# Antibody replacements at the surface of a streptococcal toxin

A phenylalanine in a helical stretch marks this site, offering a binder an aromatic ring among charged and polar side chains. It belongs to the target, a Streptococcus addiction module toxin of the RelE/StbE family.

Target sequence: MDYKVRFTEQARQDLDDIFIYYSTEFSENIAKKVITRLQQTSNLLMFSPEGGINFDHKIGYSLYQGNSLRMIVSKQYLLFYLIHEKEVHILRIINSRTDYLNQLDHLFQHIQD

Starting antibody Fv: VH: QVQLQESGPGLVKPSETLSLTCTVSGFSVSSYWLHWVRQAPGKGLEWLGVIDPSGITSYNTPFTSRLTISVDTSKNQFSLKLSSVTAADTAVYYCARDKQGILDHWGQGTLVTVSS VL: EIVLTQSPDFQSVTPKEKVTITCRASQSVFVDLHWYQQKPDQSPKLLIKHAEVLSSGIPSRFSGSGSGTDFTLTINSLEAEDAATYYCQQADPDTVTFGQGTKLEIK

A model of the two together, with the target as the first chain:
């Protein structure tokens, strides 16, 4: 059985922010293509979510409430997620071309399903 | 008003270290990825490397042993050092700002000649 | 490493003609292919972003298209001021490559 991929409220806001950024700075056509690609990447997690990078192992500590945080990459974007039973929860979608490594704790505060 | 300006010696002797500074205004060096690019006379653009806000660098493969890029946030500057230069390193050197993989602003360039 | 190959290397053209320059990537760069114009003794100038989006202040005679590996820059009615060298560029994600350049001269 496939996993069900769900976006948290914060991850949906991240998508909206990315869409607005690309629409404003470039075009609605390019923004739609970027969002479509991010959604297509998240859909890969329906089949093989354990194939993503174990980010907690990569950084040497647990970022989100003792859970095993995982990551999959779509060009400059990092899709952070958890696997819980038969669901994949996308927590954040973060641009790797930012200072995100110095703000990791802040980025994962206050995430709600 | 985003501006970048290269500065440094225009003449460097073979085997010595080429050292350049890029001074920026209108943005902070701690907020963007920053690149060095060069162009030998009559030739195309050659990417040298990049530094990110965390201080992590990535260098073009031929330069990995000779190139150092660094940042000075207190002066809003970033720098290039290229060691063991030869005549093949004679070029115009540009600094540039990265916005989403696009080099949207460039310095005016500075010619560095490697000659005895 | 992603290699960008431009064609042609050089073209001599008459004003008012349509000019087409191509850039081929060795592997997909999605829509993340950008074009720069460099006039003699000047810094490169951003021309087109994300394959198709004109940078601010660029005349509408310039256009771009493409996705994946094949990209095209078109100048619909060439002006004398368009005599320059044109470069395509990609970043993936921290490694930048440029095409070798296409030099346009006006007869």
């Amino acid at each position: 059985m496939d996993y069900k991929v769900r976006f948290t409220e914060q991850a949906r806001q991240d998508l909206d922010d990315i869409f607005i950024y690309y629409s404003t700075e470039f075009s609605e056509n390019i923004a739609k293509k970027v969002i479509t690609r991010l959604q297509q990447t998240s859909n890969l997690l329906m089949f093989s979510p354990e194939g993503g990078i174990n980010f907690d192992h990569k950084i040497g500590y647990s970022l989100y409430q003792g859970n095993s945080l995982r990551m999959i990459v779509s060009k400059q974007y990092l899709l952070f997620y958890l696997i819980h039973e038969k669901e994949v929860h996308i927590l954040r979608i973060i641009n790797s071309r930012t200072d995100y490594l110095n703000q990791l704790d802040h980025l994962f505060q206050h995430i709600q399903d | 008003q985003v501006q970048l300006q290269e500065s440094g010696p225009g003449l460097v002797k073979p085997s010595e270290t080429l050292s350049l500074t890029c001074t920026v205004s209108g943005f902070s060096v701690s907020s963007y990825w920053l690149h060095w690019v060069r162009q030998a006379p009559g030739k195309g653009l050659e990417w040298l490397g990049v530094i990110d806000p965390s201080g992590i660098t990535s260098y073009n493969t031929p330069f990995t042993s000779r190139l150092t890029i660094s940042v000075d946030t207190s002066k809003n500057q970033f720098s290039l050092k290229l060691s063991s230069v030869t005549a093949a390193d004679t070029a115009v050197y540009y600094c540039a700002r990265d916005k989403q993989g696009i080099l949207d602003h460039w310095g005016q360039g500075t010619l560095v000649t490697v000659s005895s | 490493e992603i290699v960008l190959t431009q064609s042609p290397d050089f073209q001599s053209v008459t004003p008012k003609e349509k000019v087409t320059i191509t850039c081929r990537a060795s592997q997909s760069v999605f829509v993340d292919l950008h074009w720069y114009q460099q006039k003699p003794d000047q810094s490169p100038k951003l021309l087109i972003k994300h394959a198709e989006v004109l940078s601010s202040g660029i005349p509408s005679r310039f256009s771009g298209s493409g996705s994946g590996t094949d990209f095209t820059l078109t100048i619909n009615s060439l002006e004398a001021e368009d005599a320059a060298t044109y470069y395509c560029q990609q970043a993936d994600p921290d490694t930048v490559t440029f095409g070798q350049g296409t030099k346009l001269e006006i007869k």

All structures and binding outcomes here come from computation, and none has been measured. Numbering runs sequentially along each chain and follows no antibody scheme. Antibody residues are labelled heavy or light, and the rest belong to the target. Each round modifies the working design, the best so far, and is compared with it.

## 1. Light E52H

With light E52H, predicted affinity falls sharply. In CDR-L2, light Glu52 hydrogen-bonds to target Asn29 and lies against Ile30. The histidine variant cannot be placed reliably, so the loss of the carboxylate is only a likely cause.

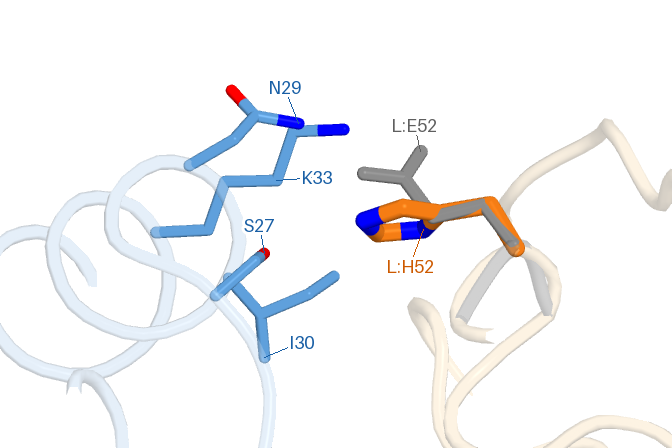
Light E52H laid onto the earlier pose near target Asn29, Ile30 and Lys33, with the old side chain gray, the new one orange and target residues blue. Only one of the repeated predictions is pictured each time, with dashes for its possible hydrogen bonds; some don't hold up in repeat predictions, and the text doesn't count them.

## 2. Heavy Q100F

Heavy Q100F has a strongly negative predicted effect. From CDR-H3, heavy Gln100 rests against target Tyr21 and hydrogen-bonds to Gln76 and Asn95. A phenyl ring is bulkier and cannot make those bonds, which may explain why no dependable binding mode emerges.

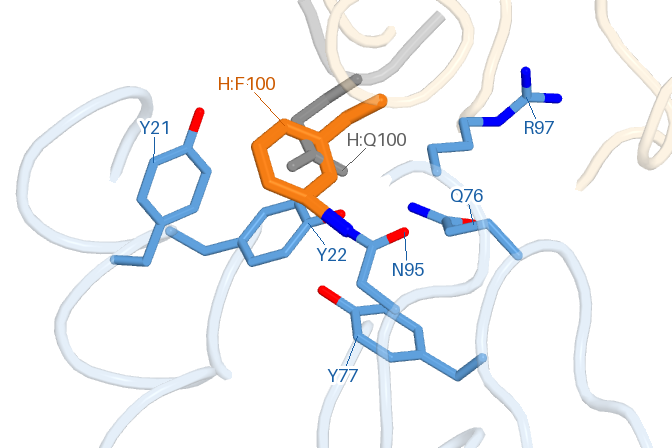
Heavy Q100F among target Tyr21, Tyr22, Gln76 and Asn95.

## 3. Heavy I56Y

Heavy I56Y leaves predicted affinity about level and is not kept. Heavy Ile56, in CDR-H2, only grazes target Leu101, and tyrosine finds no lasting partner. The hydrogen bond from heavy Ser54 to target Asp99 also disappears, suggesting that this edge of the interface contributes little.

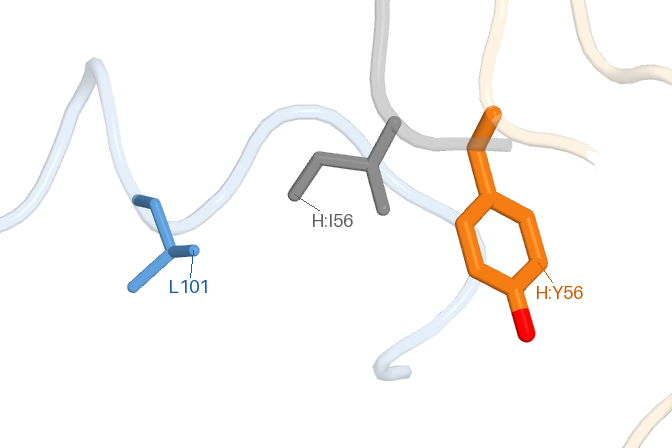
Heavy I56Y beside target Leu101.

## 4. Light F30E

The modelled interface deteriorates greatly with light F30E. The ring of light Phe30, in CDR-L1, lies across target Lys33, Val34 and Arg37. An acid might seem suited to the two basic residues, yet the variant's position is uncertain. Their hydrocarbon stems, together with the valine, probably favor a nonpolar partner.

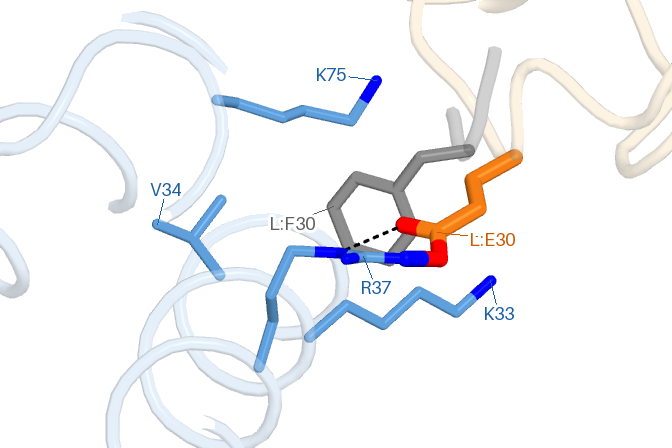
Light F30E with target Lys33, Val34 and Arg37.

## 5. Light K49R

Predicted affinity falls steeply after light K49R. The framework residue light Lys49 leans on target Phe26, whereas the arginine variant has no trustworthy placement. Since the charge is conserved, the broad guanidinium group may fit poorly beside the ring.

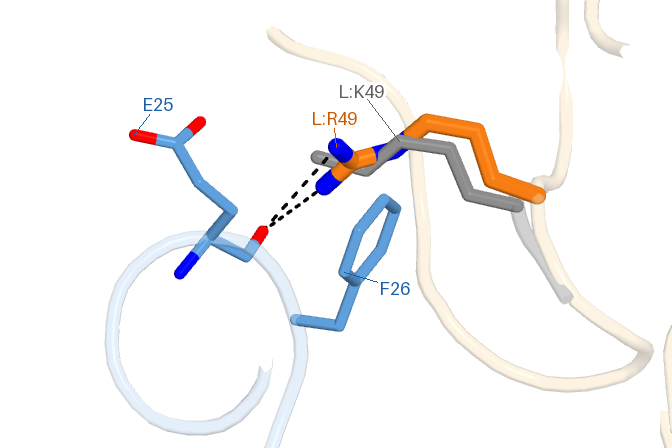
Light K49R next to target Glu25 and Phe26.

## 6. Light V31W

For light V31W, the predicted effect is large and negative. Light Val31, in CDR-L1, makes a compact hydrophobic contact with target Ile30. Tryptophan may be too big for this space, although the resulting complex is too uncertain to show a clash.

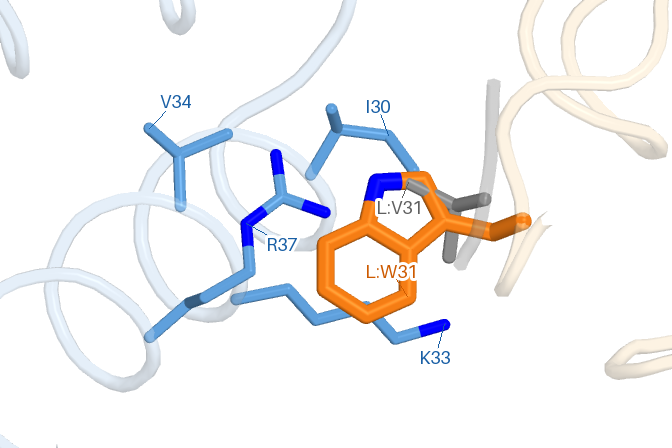
Light V31W near target Ile30, Lys33 and Val34.

## 7. Light F30R

Light F30R makes the modelled interface deteriorate severely. The aromatic cover over target Lys33, Val34 and Arg37 is removed, and no reliable arrangement takes its place. Repulsion could contribute, but glutamate also fares badly, so losing the ring is the simpler explanation.

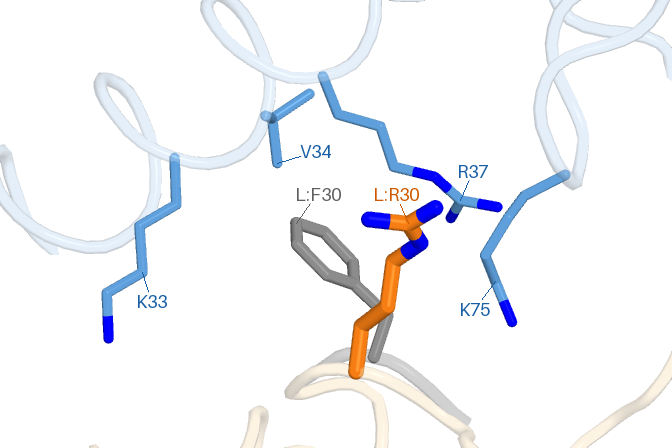
Light F30R laid onto the earlier pose, with target Lys33, Val34 and Arg37.

## 8. Heavy S54Q

The predicted effect of heavy S54Q is roughly neutral, and serine stays. Heavy Ser54, in CDR-H2, hydrogen-bonds to target Asp99, while the longer glutamine reaches Asn102 as well. The added bond may only repay the cost of ordering and desolvating a flexible side chain.

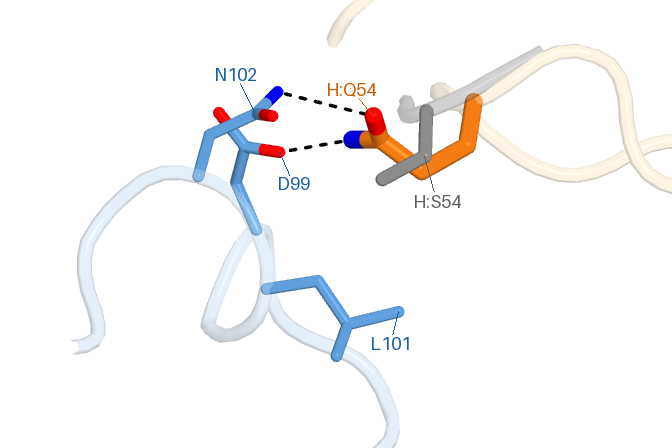
Heavy S54Q with target Asp99, Leu101 and Asn102.

## 9. Light F30D

With light F30D, predicted affinity falls far below that of the working design. Aspartate is short and charged, a poor substitute for a ring spanning target Lys33, Val34 and Arg37, and its contacts cannot be assigned. Like glutamate and arginine, it points to a need for nonpolar surface here.

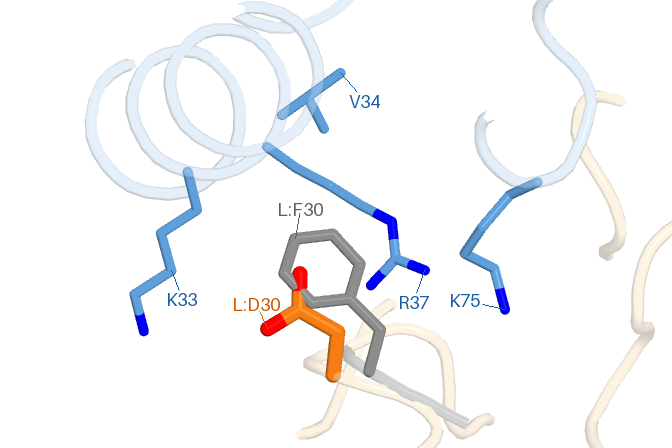
Light F30D beside target Lys33, Val34 and Arg37.

## 10. Light E52G

The modelled interface deteriorates sharply under light E52G. Glycine removes the side chain that meets target Asn29 and Ile30, and the binding mode becomes unclear. A looser loop is possible, but the feature shared with histidine is the missing acid.

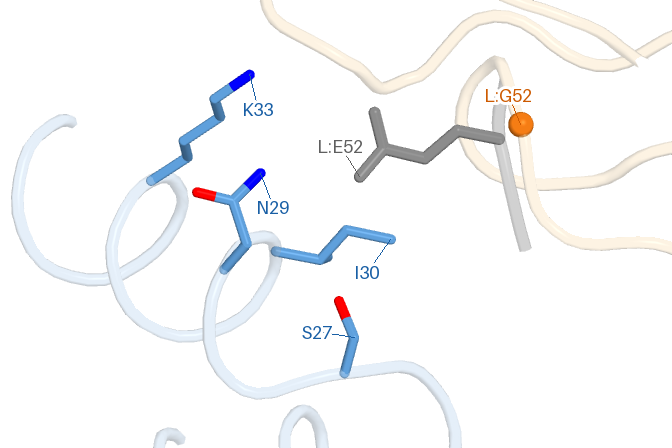
Light E52G near target Asn29, Ile30 and Lys33.

## 11. Light H50Y

Predicted affinity rises with light H50Y, which enters the working design. Light His50, in CDR-L2, sits against target Phe26 and Ile30. Tyrosine keeps both contacts and also reaches Tyr22, touching it and forming a hydrogen bond. The larger ring appears to suit this hydrophobic patch well enough to outweigh a lost salt bridge between light Asp32 and target Lys75.

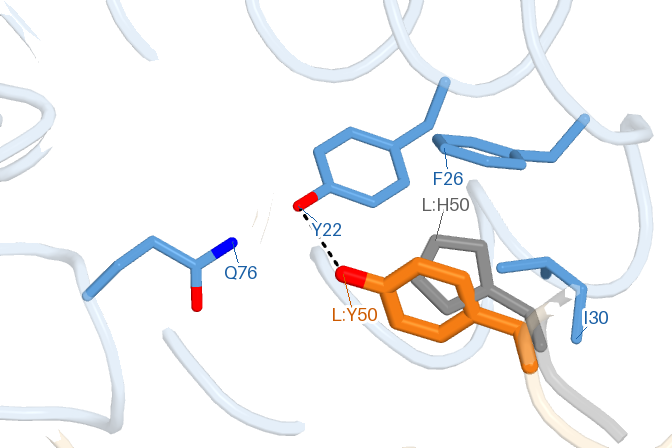
Light H50Y with target Tyr22, Phe26 and Ile30.

## 12. Light E52D

Light E52D has a positive predicted effect and is carried forward. The shorter acid trades glutamate's contacts with target Asn29 and Ile30 for a salt bridge to Lys33, consistent with a preference for a carboxylate here.

Other contacts shift too. Heavy Lys99 now meets target Phe26, and heavy Gln100 gains a hydrogen bond to Tyr21 and contact with Tyr22. Meanwhile, light Lys49 leaves Phe26 and light Tyr50 loses its hold on Tyr22. The benefit may therefore reflect this wider adjustment as well as the salt bridge.

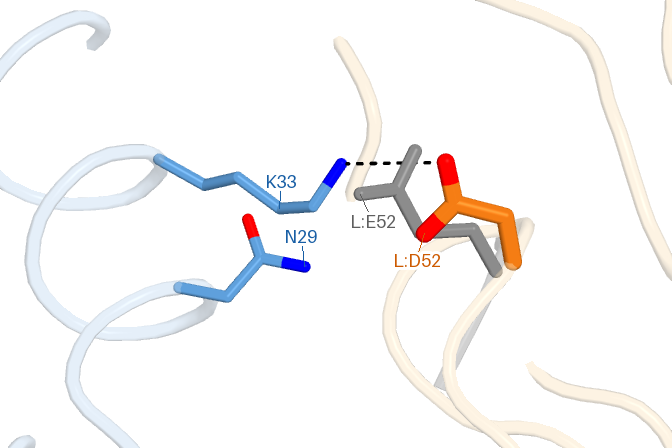
Light E52D with target Asn29 and Lys33, the old binder laid onto the new pose.

## 13. Light V31L

After light V31L, predicted affinity falls by a wide margin. Light Val31 now rests against target Lys33, and the leucine variant cannot be positioned with confidence. Taken with tryptophan, this suggests that the position needs a small or beta-branched side chain, and that hydrophobicity alone is insufficient.

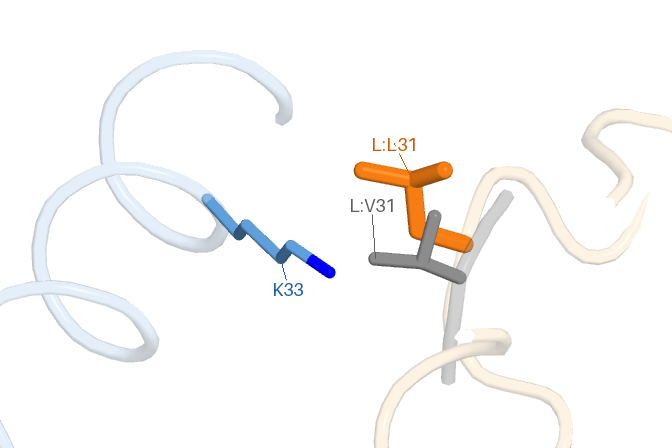
Light V31L beside target Lys33.

## 14. Light Y50H

The reversion light Y50H has a strongly negative predicted effect. Light Tyr50 contacts target Ile30 at this stage, and restoring histidine leaves the complex poorly defined. Histidine is tolerated alongside light Glu52 in the starting design, so the arrangement adopted with light Asp52 seems to depend on the tyrosine.

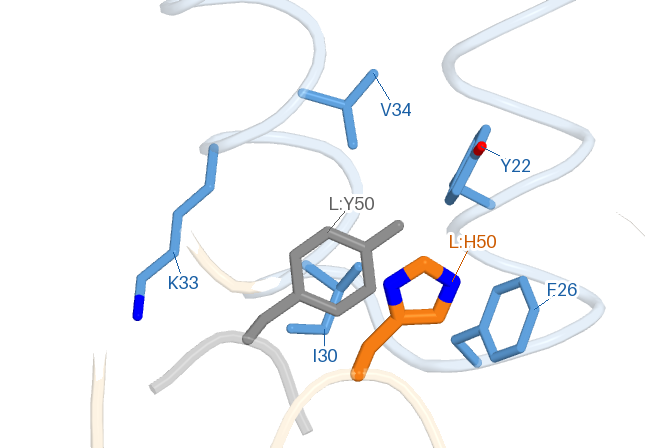
Light Y50H among target Phe26, Ile30, Lys33 and Val34.

## 15. Light V31T + D92K + D94S

With light V31T + D92K + D94S, the modelled interface deteriorates greatly. Beforehand, light Val31 touches target Lys33, while in CDR-L3 light Asp92 lies against Lys75 and light Asp94 just brushes Arg97. The variant yields no dependable contacts. Removing two acids and adding a lysine near basic residues is plausibly unfavorable, as is making the valine position polar, but the effects cannot be separated.

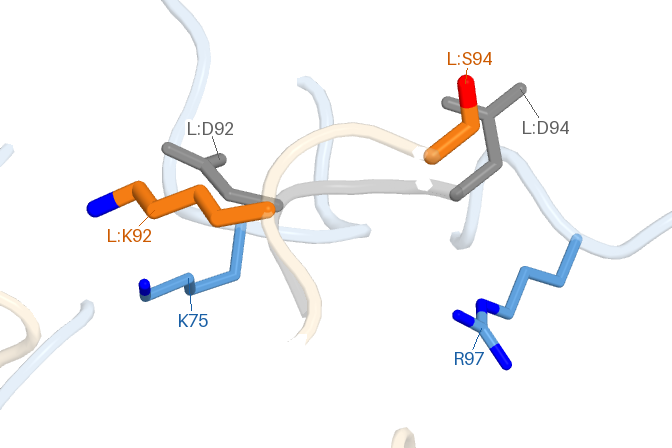
Light D92K + D94S laid onto the earlier pose, with target Lys75 and Arg97.

## 16. Light K49L

The modelled interface improves with light K49L, and the replacement is kept. Light Lys49 contacts target Ile30 in the working design, whereas leucine engages both Ile30 and Phe26. Given the arginine result, this framework position appears to favor a compact, uncharged side chain against the hydrophobic pair.

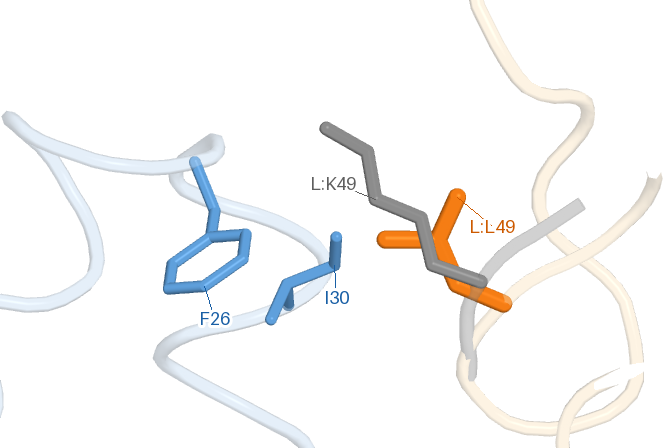
Light K49L next to target Phe26 and Ile30.

## 17. Heavy L34W + D52S + G101L

Predicted affinity rises with heavy L34W + D52S + G101L, and all three join the working design. Heavy positions 34 (CDR-H1) and 52 (CDR-H2) have no persistent target contact before or after. In CDR-H3, heavy Gly101 scarcely reaches target Arg97, but leucine settles against Lys75 and Gln76, while light Asp92 loses its packing against Lys75. The leucine's added surface is the most visible explanation, though no variant isolates it and the other replacements could act indirectly.

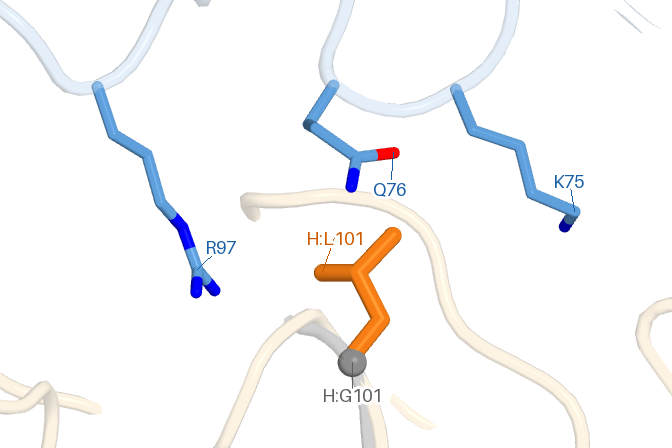
Heavy G101L with target Lys75, Gln76 and Arg97.

## The resulting design

The best design combines light K49L + H50Y + E52D with heavy L34W + D52S + G101L. Its predicted affinity is far above that of the start, and its interface is modelled with confidence.

Final sequence: VH: QVQLQESGPGLVKPSETLSLTCTVSGFSVSSYWWHWVRQAPGKGLEWLGVISPSGITSYNTPFTSRLTISVDTSKNQFSLKLSSVTAADTAVYYCARDKQLILDHWGQGTLVTVSS VL: EIVLTQSPDFQSVTPKEKVTITCRASQSVFVDLHWYQQKPDQSPKLLILYADVLSSGIPSRFSGSGSGTDFTLTINSLEAEDAATYYCQQADPDTVTFGQGTKLEIK

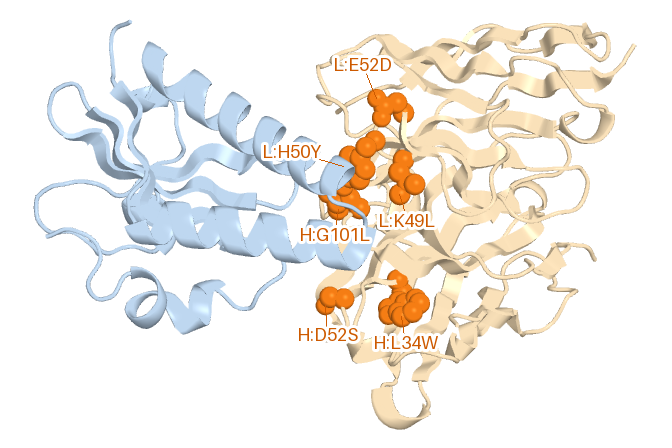
The whole final complex, with the target pale blue, the binder pale orange and side chains that differ from the start as orange spheres.

## What the target wants from a binder

The predictions favor nonpolar cover on the target's helical surface: light Leu49 against Phe26 and Ile30, and light Tyr50 against Ile30, Lys33 and Val34. Beside them, they favor a short acid at light 52 to pair with Lys33, valine at light 31, and phenylalanine at light 30, which finishes against Arg37 and Gln40.

Elsewhere the modelled interface is more polar. The amide of heavy Gln100 hydrogen-bonds to target Tyr21, Tyr22 and Gln76, next to the contact made by heavy Leu101. Light Asp32 pairs with target Arg37, and light Asp92 with Lys75. Heavy Trp33 and heavy Asp98 hold Arg97, and heavy Lys99 pairs with Glu25, although none of these charge pairs is tested alone.

The predictions argue against charge at light 30, extra bulk at light 31, arginine at light 49, histidine at light 50, loss of the acid at light 52 and phenylalanine at heavy 100. The replacements tried at heavy 54 and 56 make little predicted difference.